The binder covers a mostly helical surface of a DNA mimic protein DMP19 C-terminal domain-containing protein from Bacillaceae, where acidic side chains lie among aromatic rings and small polar groups.

The target sequence: MNINFEEFVFRNDDDLEIINDANWIITTRKHDLALMTEGEKTIIHILRLVGEVGNGGFEQYFYNTQGQFLPETLDALERINDSNVKSLFQKAVICFNSDKVETLKEEEWYKLDKQFYNYDMYLYKLMVKYIRDNIEQFV

The starting design, a helical minibinder of 68 residues: MEEKYEEFKKKFTELLEKGEFDKAKELFKEFIKFLKENGASDRFIIQVSYFAGTKQHEVYTELKRREQ

The predicted pose of the binder on its target:
Amino acid sequence: MNINFEEFVFRNDDDLEIINDANWIITTRKHDLALMTEGEKTIIHILRLVGEVGNGGFEQYFYNTQGQFLPETLDALERINDSNVKSLFQKAVICFNSDKVETLKEEEWYKLDKQFYNYDMYLYKLMVKYIRDNIEQFV
Amino acid sequence: MEEKYEEFKKKFTELLEKGEFDKAKELFKEFIKFLKENGASDRFIIQVSYFAGTKQHEVYTELKRREQ
């Protein structure tokens, strides 16, 4: 099916399908963040957050990112008009930067993970709205 | 469901490594449909989607490096 991405985004009701297709297009056209629009970066940073935390919690997120892209991820959450996950992310970052021994960080992150898991599809919904409102950045 | 996921991961990765990205995308979409039809949680579907996107990007980047 050769429906262009814009038609697909506005016709489809499945937030997961829309975001999966957006991610596929972004990562097969542009292998370097420097080549991406602000909107494309927004999606990439949020998907990394959702995927890493969903797979192995904030512990995995920080292990794999090594603390990279923290301001960019916070900005991305702000761009999609999130009012819930940003504070969880900030608390997780404060924990990452703290002097606590690793087992205490893991306990704190585990509590934050449980709160984060309430917002997976919420974030997908916000990303879809953001894409629709900024479609020129995804063509 | 775990056996089907392992089969998907193997076939998907093989298609990508051969440069058959359109076929890999079709397989991925079919697997997501299968998961939904069989009652997989949103969390698991997100996990599968993250694997697919990450693997696709990894392989695509590697193939582009080899073109240099």

All structures and binding outcomes here are computed predictions rather than measurements. Each trial makes replacements in the best binder so far, called the reference.

What does F12L/K25I/G53H, one replacement in each helix, do to the starting design? It ranks far worse. Histidine at 53 adds hydrogen bonds to target Asn23 and Trp24, but leucine at 12 gives up most of phenylalanine's contact with Trp24, and isoleucine at 25 loses the salt bridge to target Asp21. New hydrogen bonds alone do not ensure a gain.

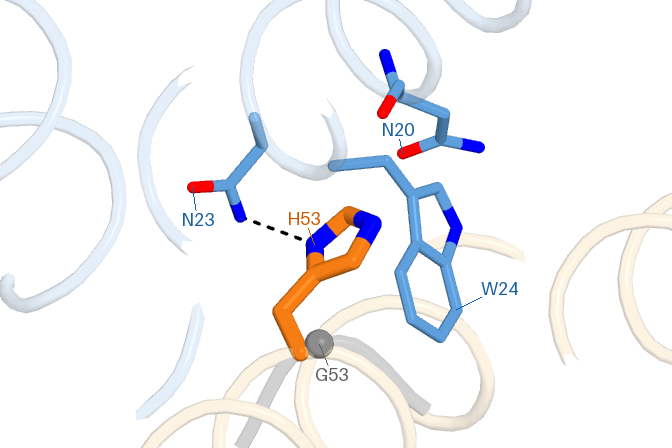
G53H beside target Asn20, Asn23 and Trp24, with the old side chain gray, the new one orange and target residues blue. Throughout, dashed lines are the polar contacts of just the one model drawn; the text counts only contacts that most of the models share.

How does Q56H/Y60A fare in the third helix? It ranks better and becomes the reference. Histidine keeps glutamine's contacts with target Trp24, Thr27 and Thr28 and now hydrogen-bonds to both threonines. Alanine surrenders tyrosine's bond to the Thr28 backbone. The histidine may outweigh that loss, though neither replacement is tested alone.

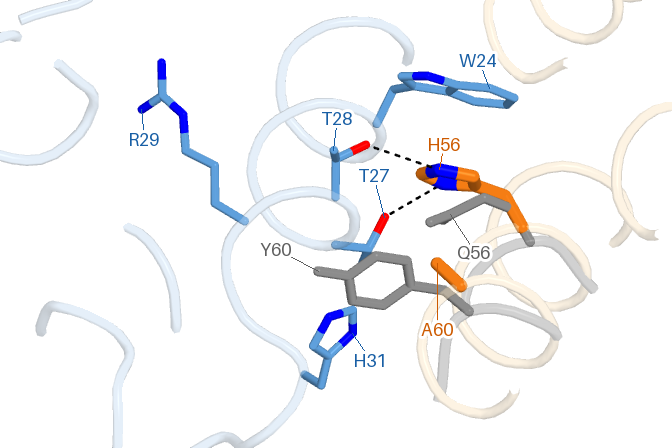
Q56H/Y60A with target Trp24, Thr27, Thr28, Arg29 and His31.

What follows from F12L/L16I/K29M in the first two helices? The modelled interaction gets much weaker. Binder Leu12 only grazes target Trp24, Ile16 has no lasting contact, and neutral Met29 cannot reproduce lysine's salt bridges to target Glu17 and Asp21. Lost aromatic contact and lost charge pairing are both plausible causes.

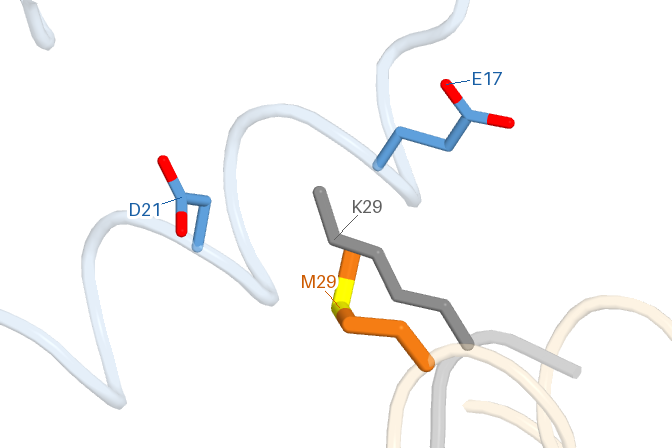
K29M with target Glu17 and Asp21.

And if position 12 stays aromatic, in F12Y/L16T/H57L? This trial ranks far lower. Tyrosine still rests against target Trp24, but threonine loses position 16's faint contact with it, and leucine at 57 drops a hydrogen bond to the backbone of target His31. Binder Lys25 also loses its salt bridge, so no single cause stands out.

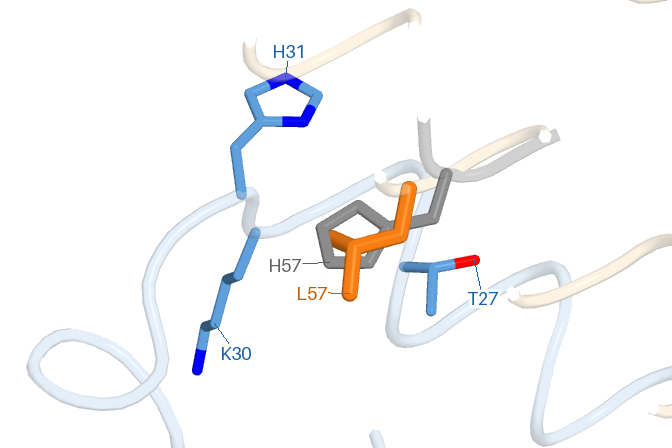
H57L with target Thr27, Lys30 and His31.

What happens with two new tyrosines, K25Y/I46Y? The design is expected to be a much weaker binder. At 25, a hydrogen bond replaces the salt bridge to target Asp21, which also loses its pairing with binder Lys29. At 46, the ring keeps target Tyr124 but exchanges Asp120 for Val50. Leaving Asp21 without a positive partner may be costly.

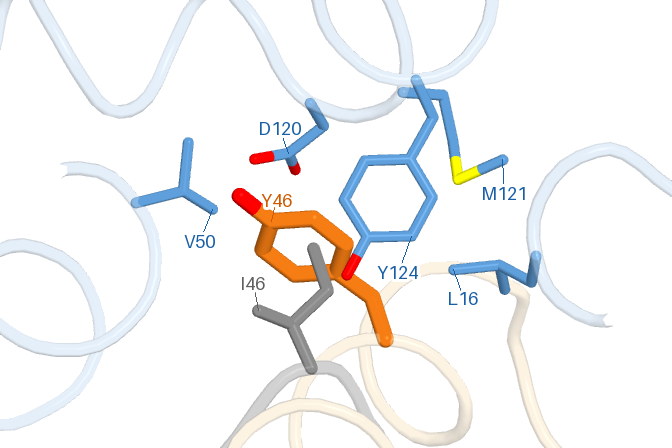
I46Y with target Leu16, Val50, Asp120, Met121 and Tyr124.

Where does L16F/I46W/Y50R land? It ranks far worse, and the complex cannot be placed reliably. In the reference, binder Ile46 lies against target Asp120 and Tyr124, and Tyr50 against target Arg48, Gly51 and Glu52. Tryptophan might crowd the first site, and arginine might repel Arg48.

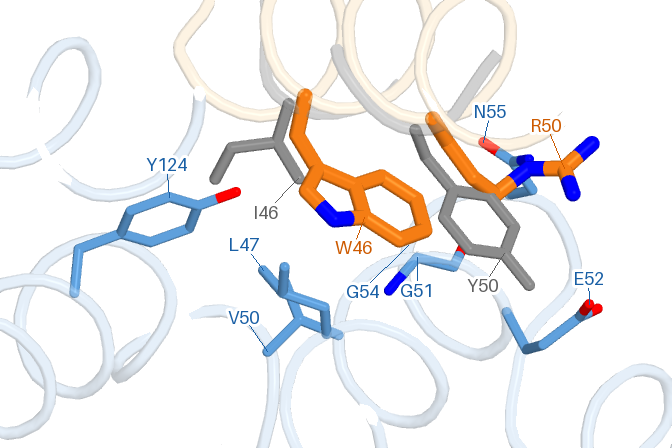
I46W/Y50R laid onto the reference pose, with target Leu47, Val50, Gly51, Glu52, Gly54, Asn55 and Tyr124.

How do the chemically similar side chains of R43K/Y50F compare? The design ranks lower. Lysine only brushes target Tyr117, where arginine made fuller contact. Phenylalanine lacks the hydroxyl that bonded to target Glu52 and trades Arg48 for Asn55. Binder His56 also loses a hydrogen bond, so small changes may reach across the interface.

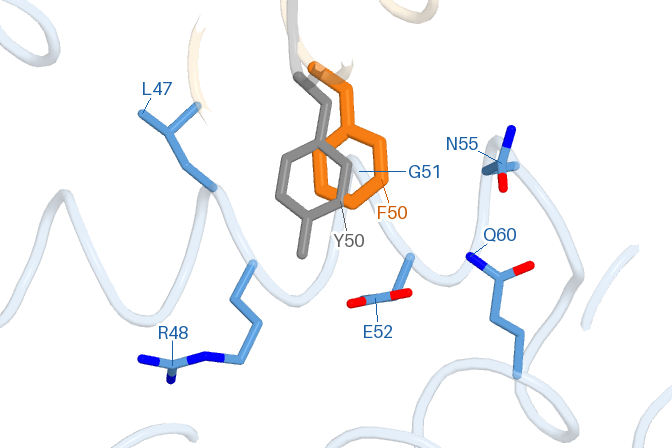
Y50F with target Leu47, Arg48, Gly51, Glu52, Asn55 and Gln60.

What about K36R/L63F/K64A, in the second and third helices? The modelled interaction gets stronger, and all three replacements are carried forward. Arginine keeps the salt bridge to target Asp14 and also reaches target Leu16. Position 63 still has no stable contact, and 64 still meets target His31. The contacts leave the source of the gain uncertain.

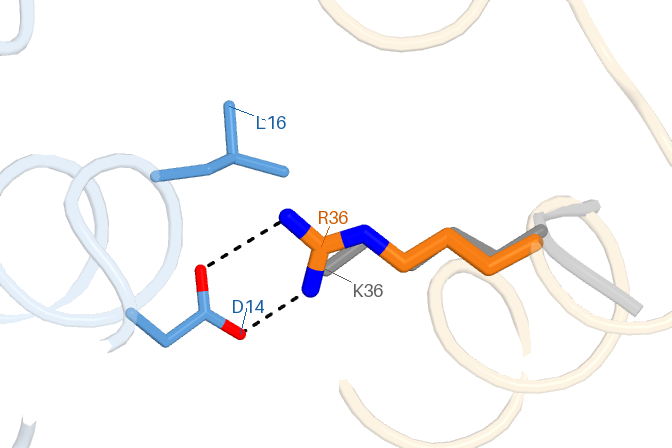
K36R with target Asp14 and Leu16.

How does this reference respond to R43E/H56A? The variant ranks far lower, with no dependable bound arrangement. Glutamate puts a negative charge where arginine paired with target Asp120, and alanine removes the ring that bonded to target Thr27 and Thr28. The third helix probably loses support at two separate places.

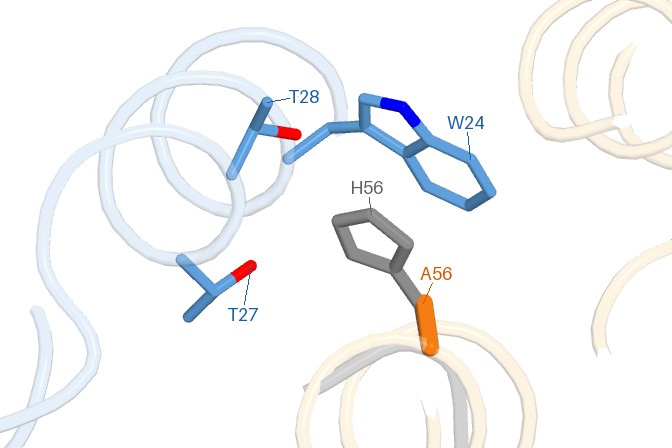
H56A laid onto the reference pose, with target Trp24, Thr27 and Thr28.

What comes of K25I/R36G in the second helix? A much weaker binder is expected. Isoleucine still touches target Trp24, while glycine loses target Asp14 and Leu16 and may loosen the helix. K25I also appeared in the first trial, which makes it a suspect despite its retained contact.

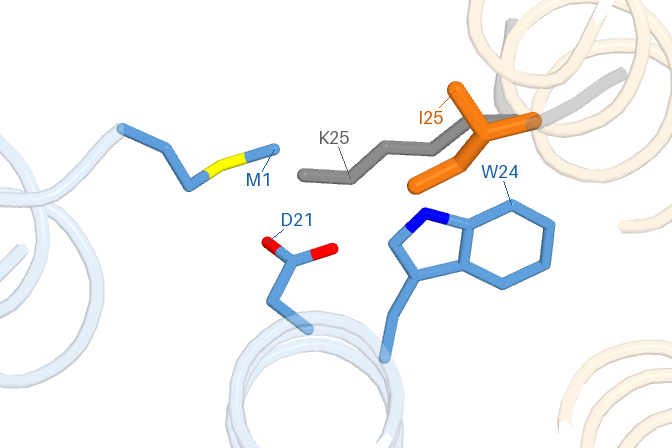
K25I with target Met1, Asp21 and Trp24.

Which way does R43I/G53S move the design? It ranks far worse. Isoleucine keeps target Tyr117 but cannot pair with Asp120, and binder Tyr50 slips off target Arg48. Serine, like glycine, only skims target Asn23, so any cost at 53 is not evident from its contacts.

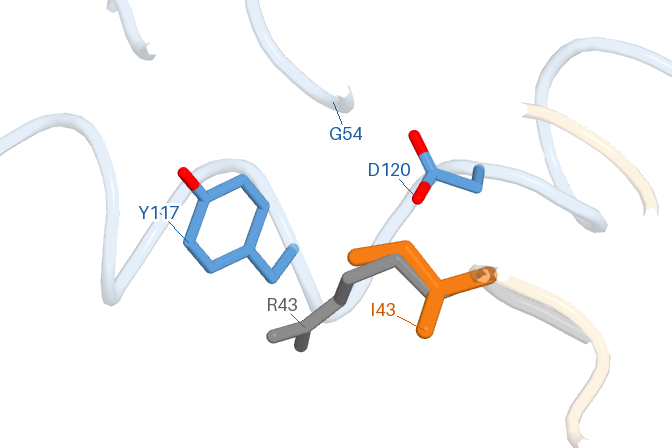
R43I with target Gly54, Tyr117 and Asp120.

What does I45L/H57E do in the third helix? The design ranks higher and takes over as the reference. Leucine meets target Leu16 as isoleucine did, and glutamate meets target Thr27 as histidine did. Binder Thr61 gains a hydrogen bond to target His31, suggesting an indirect benefit that neither replacement can claim alone.

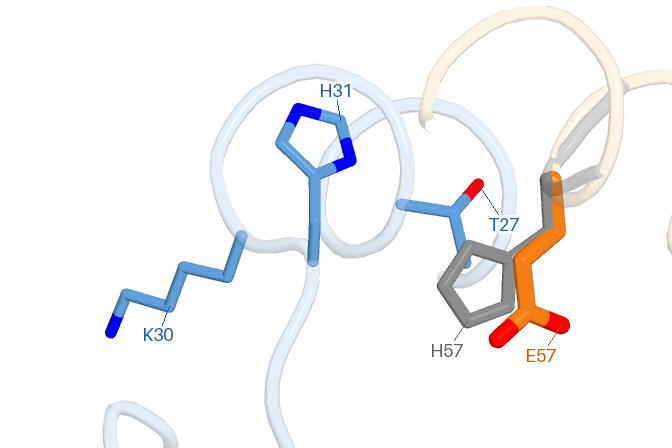
H57E with target Thr27, Lys30 and His31.

How does R36M/Y50W compare? It ranks about level, so the reference stays. Methionine exchanges the salt bridge for simple contact with target Asp14 and Leu16. Tryptophan loses the hydrogen bond to target Glu52 but covers tyrosine's patch plus Leu47. Broader packing may offset the polar losses.

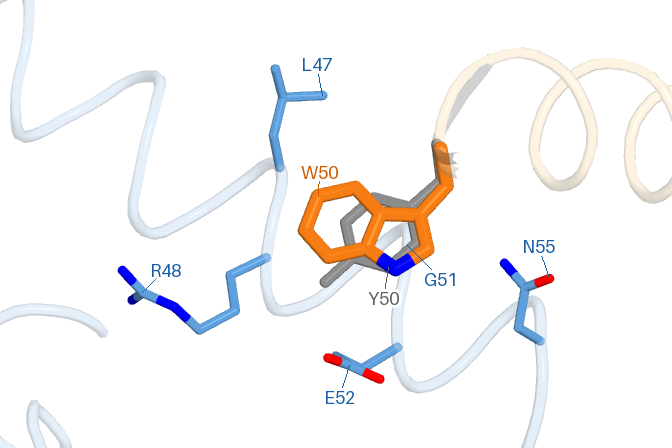
Y50W with target Leu47, Arg48, Gly51, Glu52 and Asn55.

What is the effect of K29L/I46M? The modelled interaction gets weaker. Leucine forfeits the salt bridges to target Glu17 and Asp21, while methionine keeps target Met121 and Tyr124 but loses Asp120. Binder Leu16 and Phe28 also leave target Trp24. As with K29M, the missing positive charge is a likely contributor.

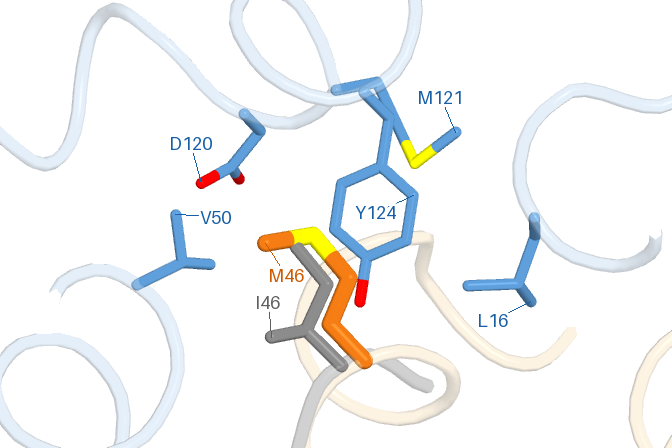
I46M with target Leu16, Val50, Asp120, Met121 and Tyr124.

And when two arginines turn nonpolar, in R36M/R43I? This trial ranks worse. Methionine touches target Asp14 without a salt bridge, and isoleucine keeps target Tyr117 but not Asp120. Binder Lys29 also comes near the like-charged target Arg11. Since R36M was tolerated alongside Y50W, R43I seems the likelier cause.

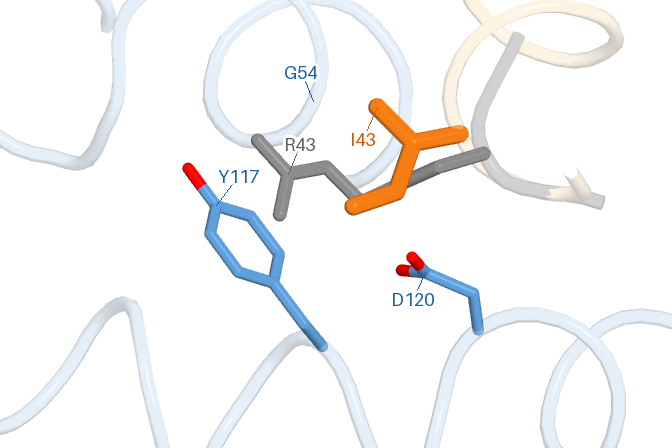
R43I beside target Gly54, Tyr117 and Asp120.

Where does R36E/E57G rank? About the same, and it is not carried forward. Glutamate now faces target Asp14 with a like charge, and glycine retains only a trace of the contact with target Thr27. Apparently neither that salt bridge nor the side chain at 57 is essential.

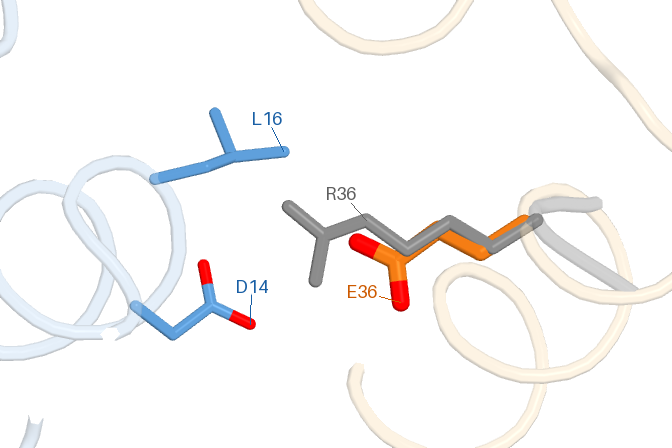
R36E with target Asp14 and Leu16.

What does the hydrophobic pair K25F/H56I bring? The design is expected to be a far weaker binder. Phenylalanine spreads over target Asn20, Asp21 and Trp24, while binder Phe12 and Phe28 lose Trp24, perhaps displaced. Isoleucine keeps Trp24 but abandons target Thr27 and Thr28, to which its side chain cannot hydrogen-bond.

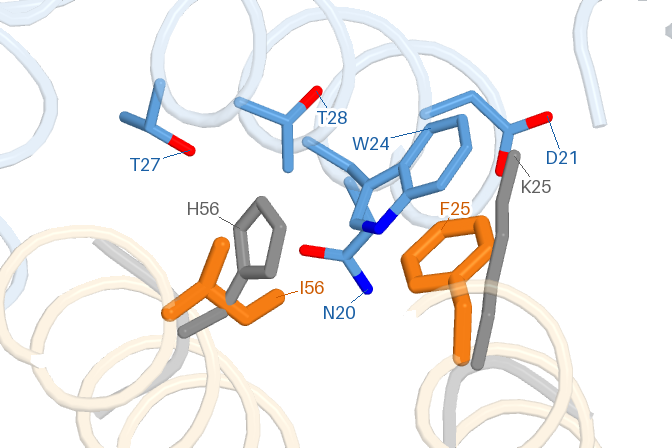
K25F/H56I with target Asn20, Asp21, Trp24, Thr27 and Thr28.

How does H56Y/A60Y fare? It ranks far lower. Binder Tyr56 bonds to target Thr28 but no longer to Thr27. Tyr60 lies against target Thr28 and His31, while binder Ala64 loses His31. Two large rings may keep this end of the helix from seating as before.

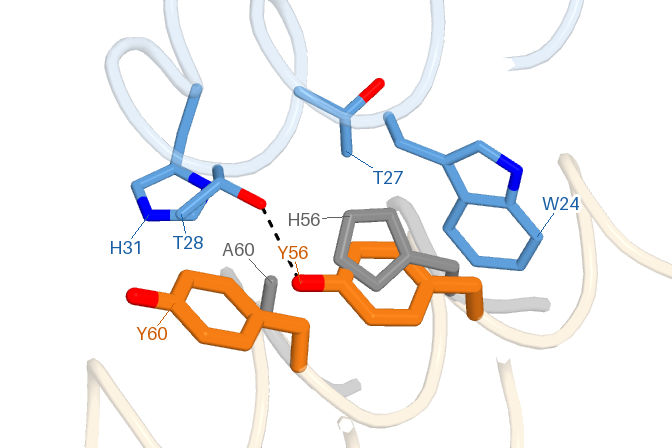
H56Y/A60Y with target Trp24, Thr27, Thr28 and His31.

The best design overall carries K36R/I45L/Q56H/H57E/Y60A/L63F/K64A. It ranks far better than the start, and its interface is predicted with confidence.

Its sequence: MEEKYEEFKKKFTELLEKGEFDKAKELFKEFIKFLRENGASDRFLIQVSYFAGTKHEEVATEFARREQ

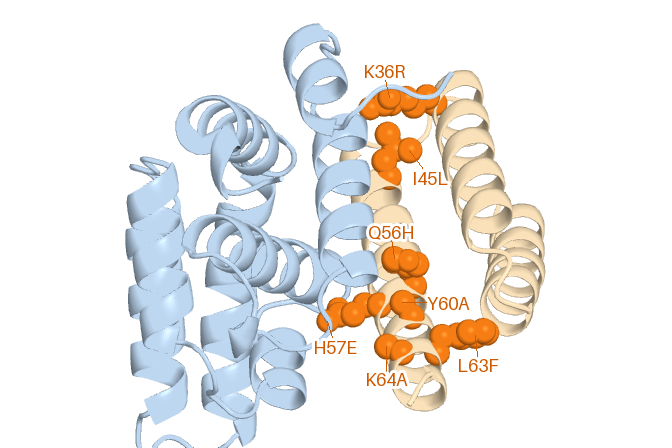
The whole final complex, with the target pale blue, the binder pale orange and side chains that differ from the start as orange spheres.

Because replacements always came in groups, the preferences of single positions are inferences. The predictions favor a binder that surrounds target Trp24 with Phe12, Leu16, Lys25, Phe28 and His56, the last a compact polar ring that also bonds to target Thr27 and Thr28. They favor positive side chains at 29, facing target Glu17 and Asp21, and at 43, where arginine spans target Tyr117 and Asp120. Along the third helix, they favor aliphatic residues at 45 and 46, against target Leu16 and Tyr124 respectively, and tyrosine or possibly tryptophan at 50, over target Gly51. Glycine at 53 and alanine at 60 appear to suit the fit, while 36 and 57 are more forgiving. The changes the predictions disfavor are stripping the charge from 25, 29 or 43, shrinking the ring at 12 to leucine, putting an aromatic at 46, and exchanging the histidine at 56 for a nonpolar or bulkier side chain.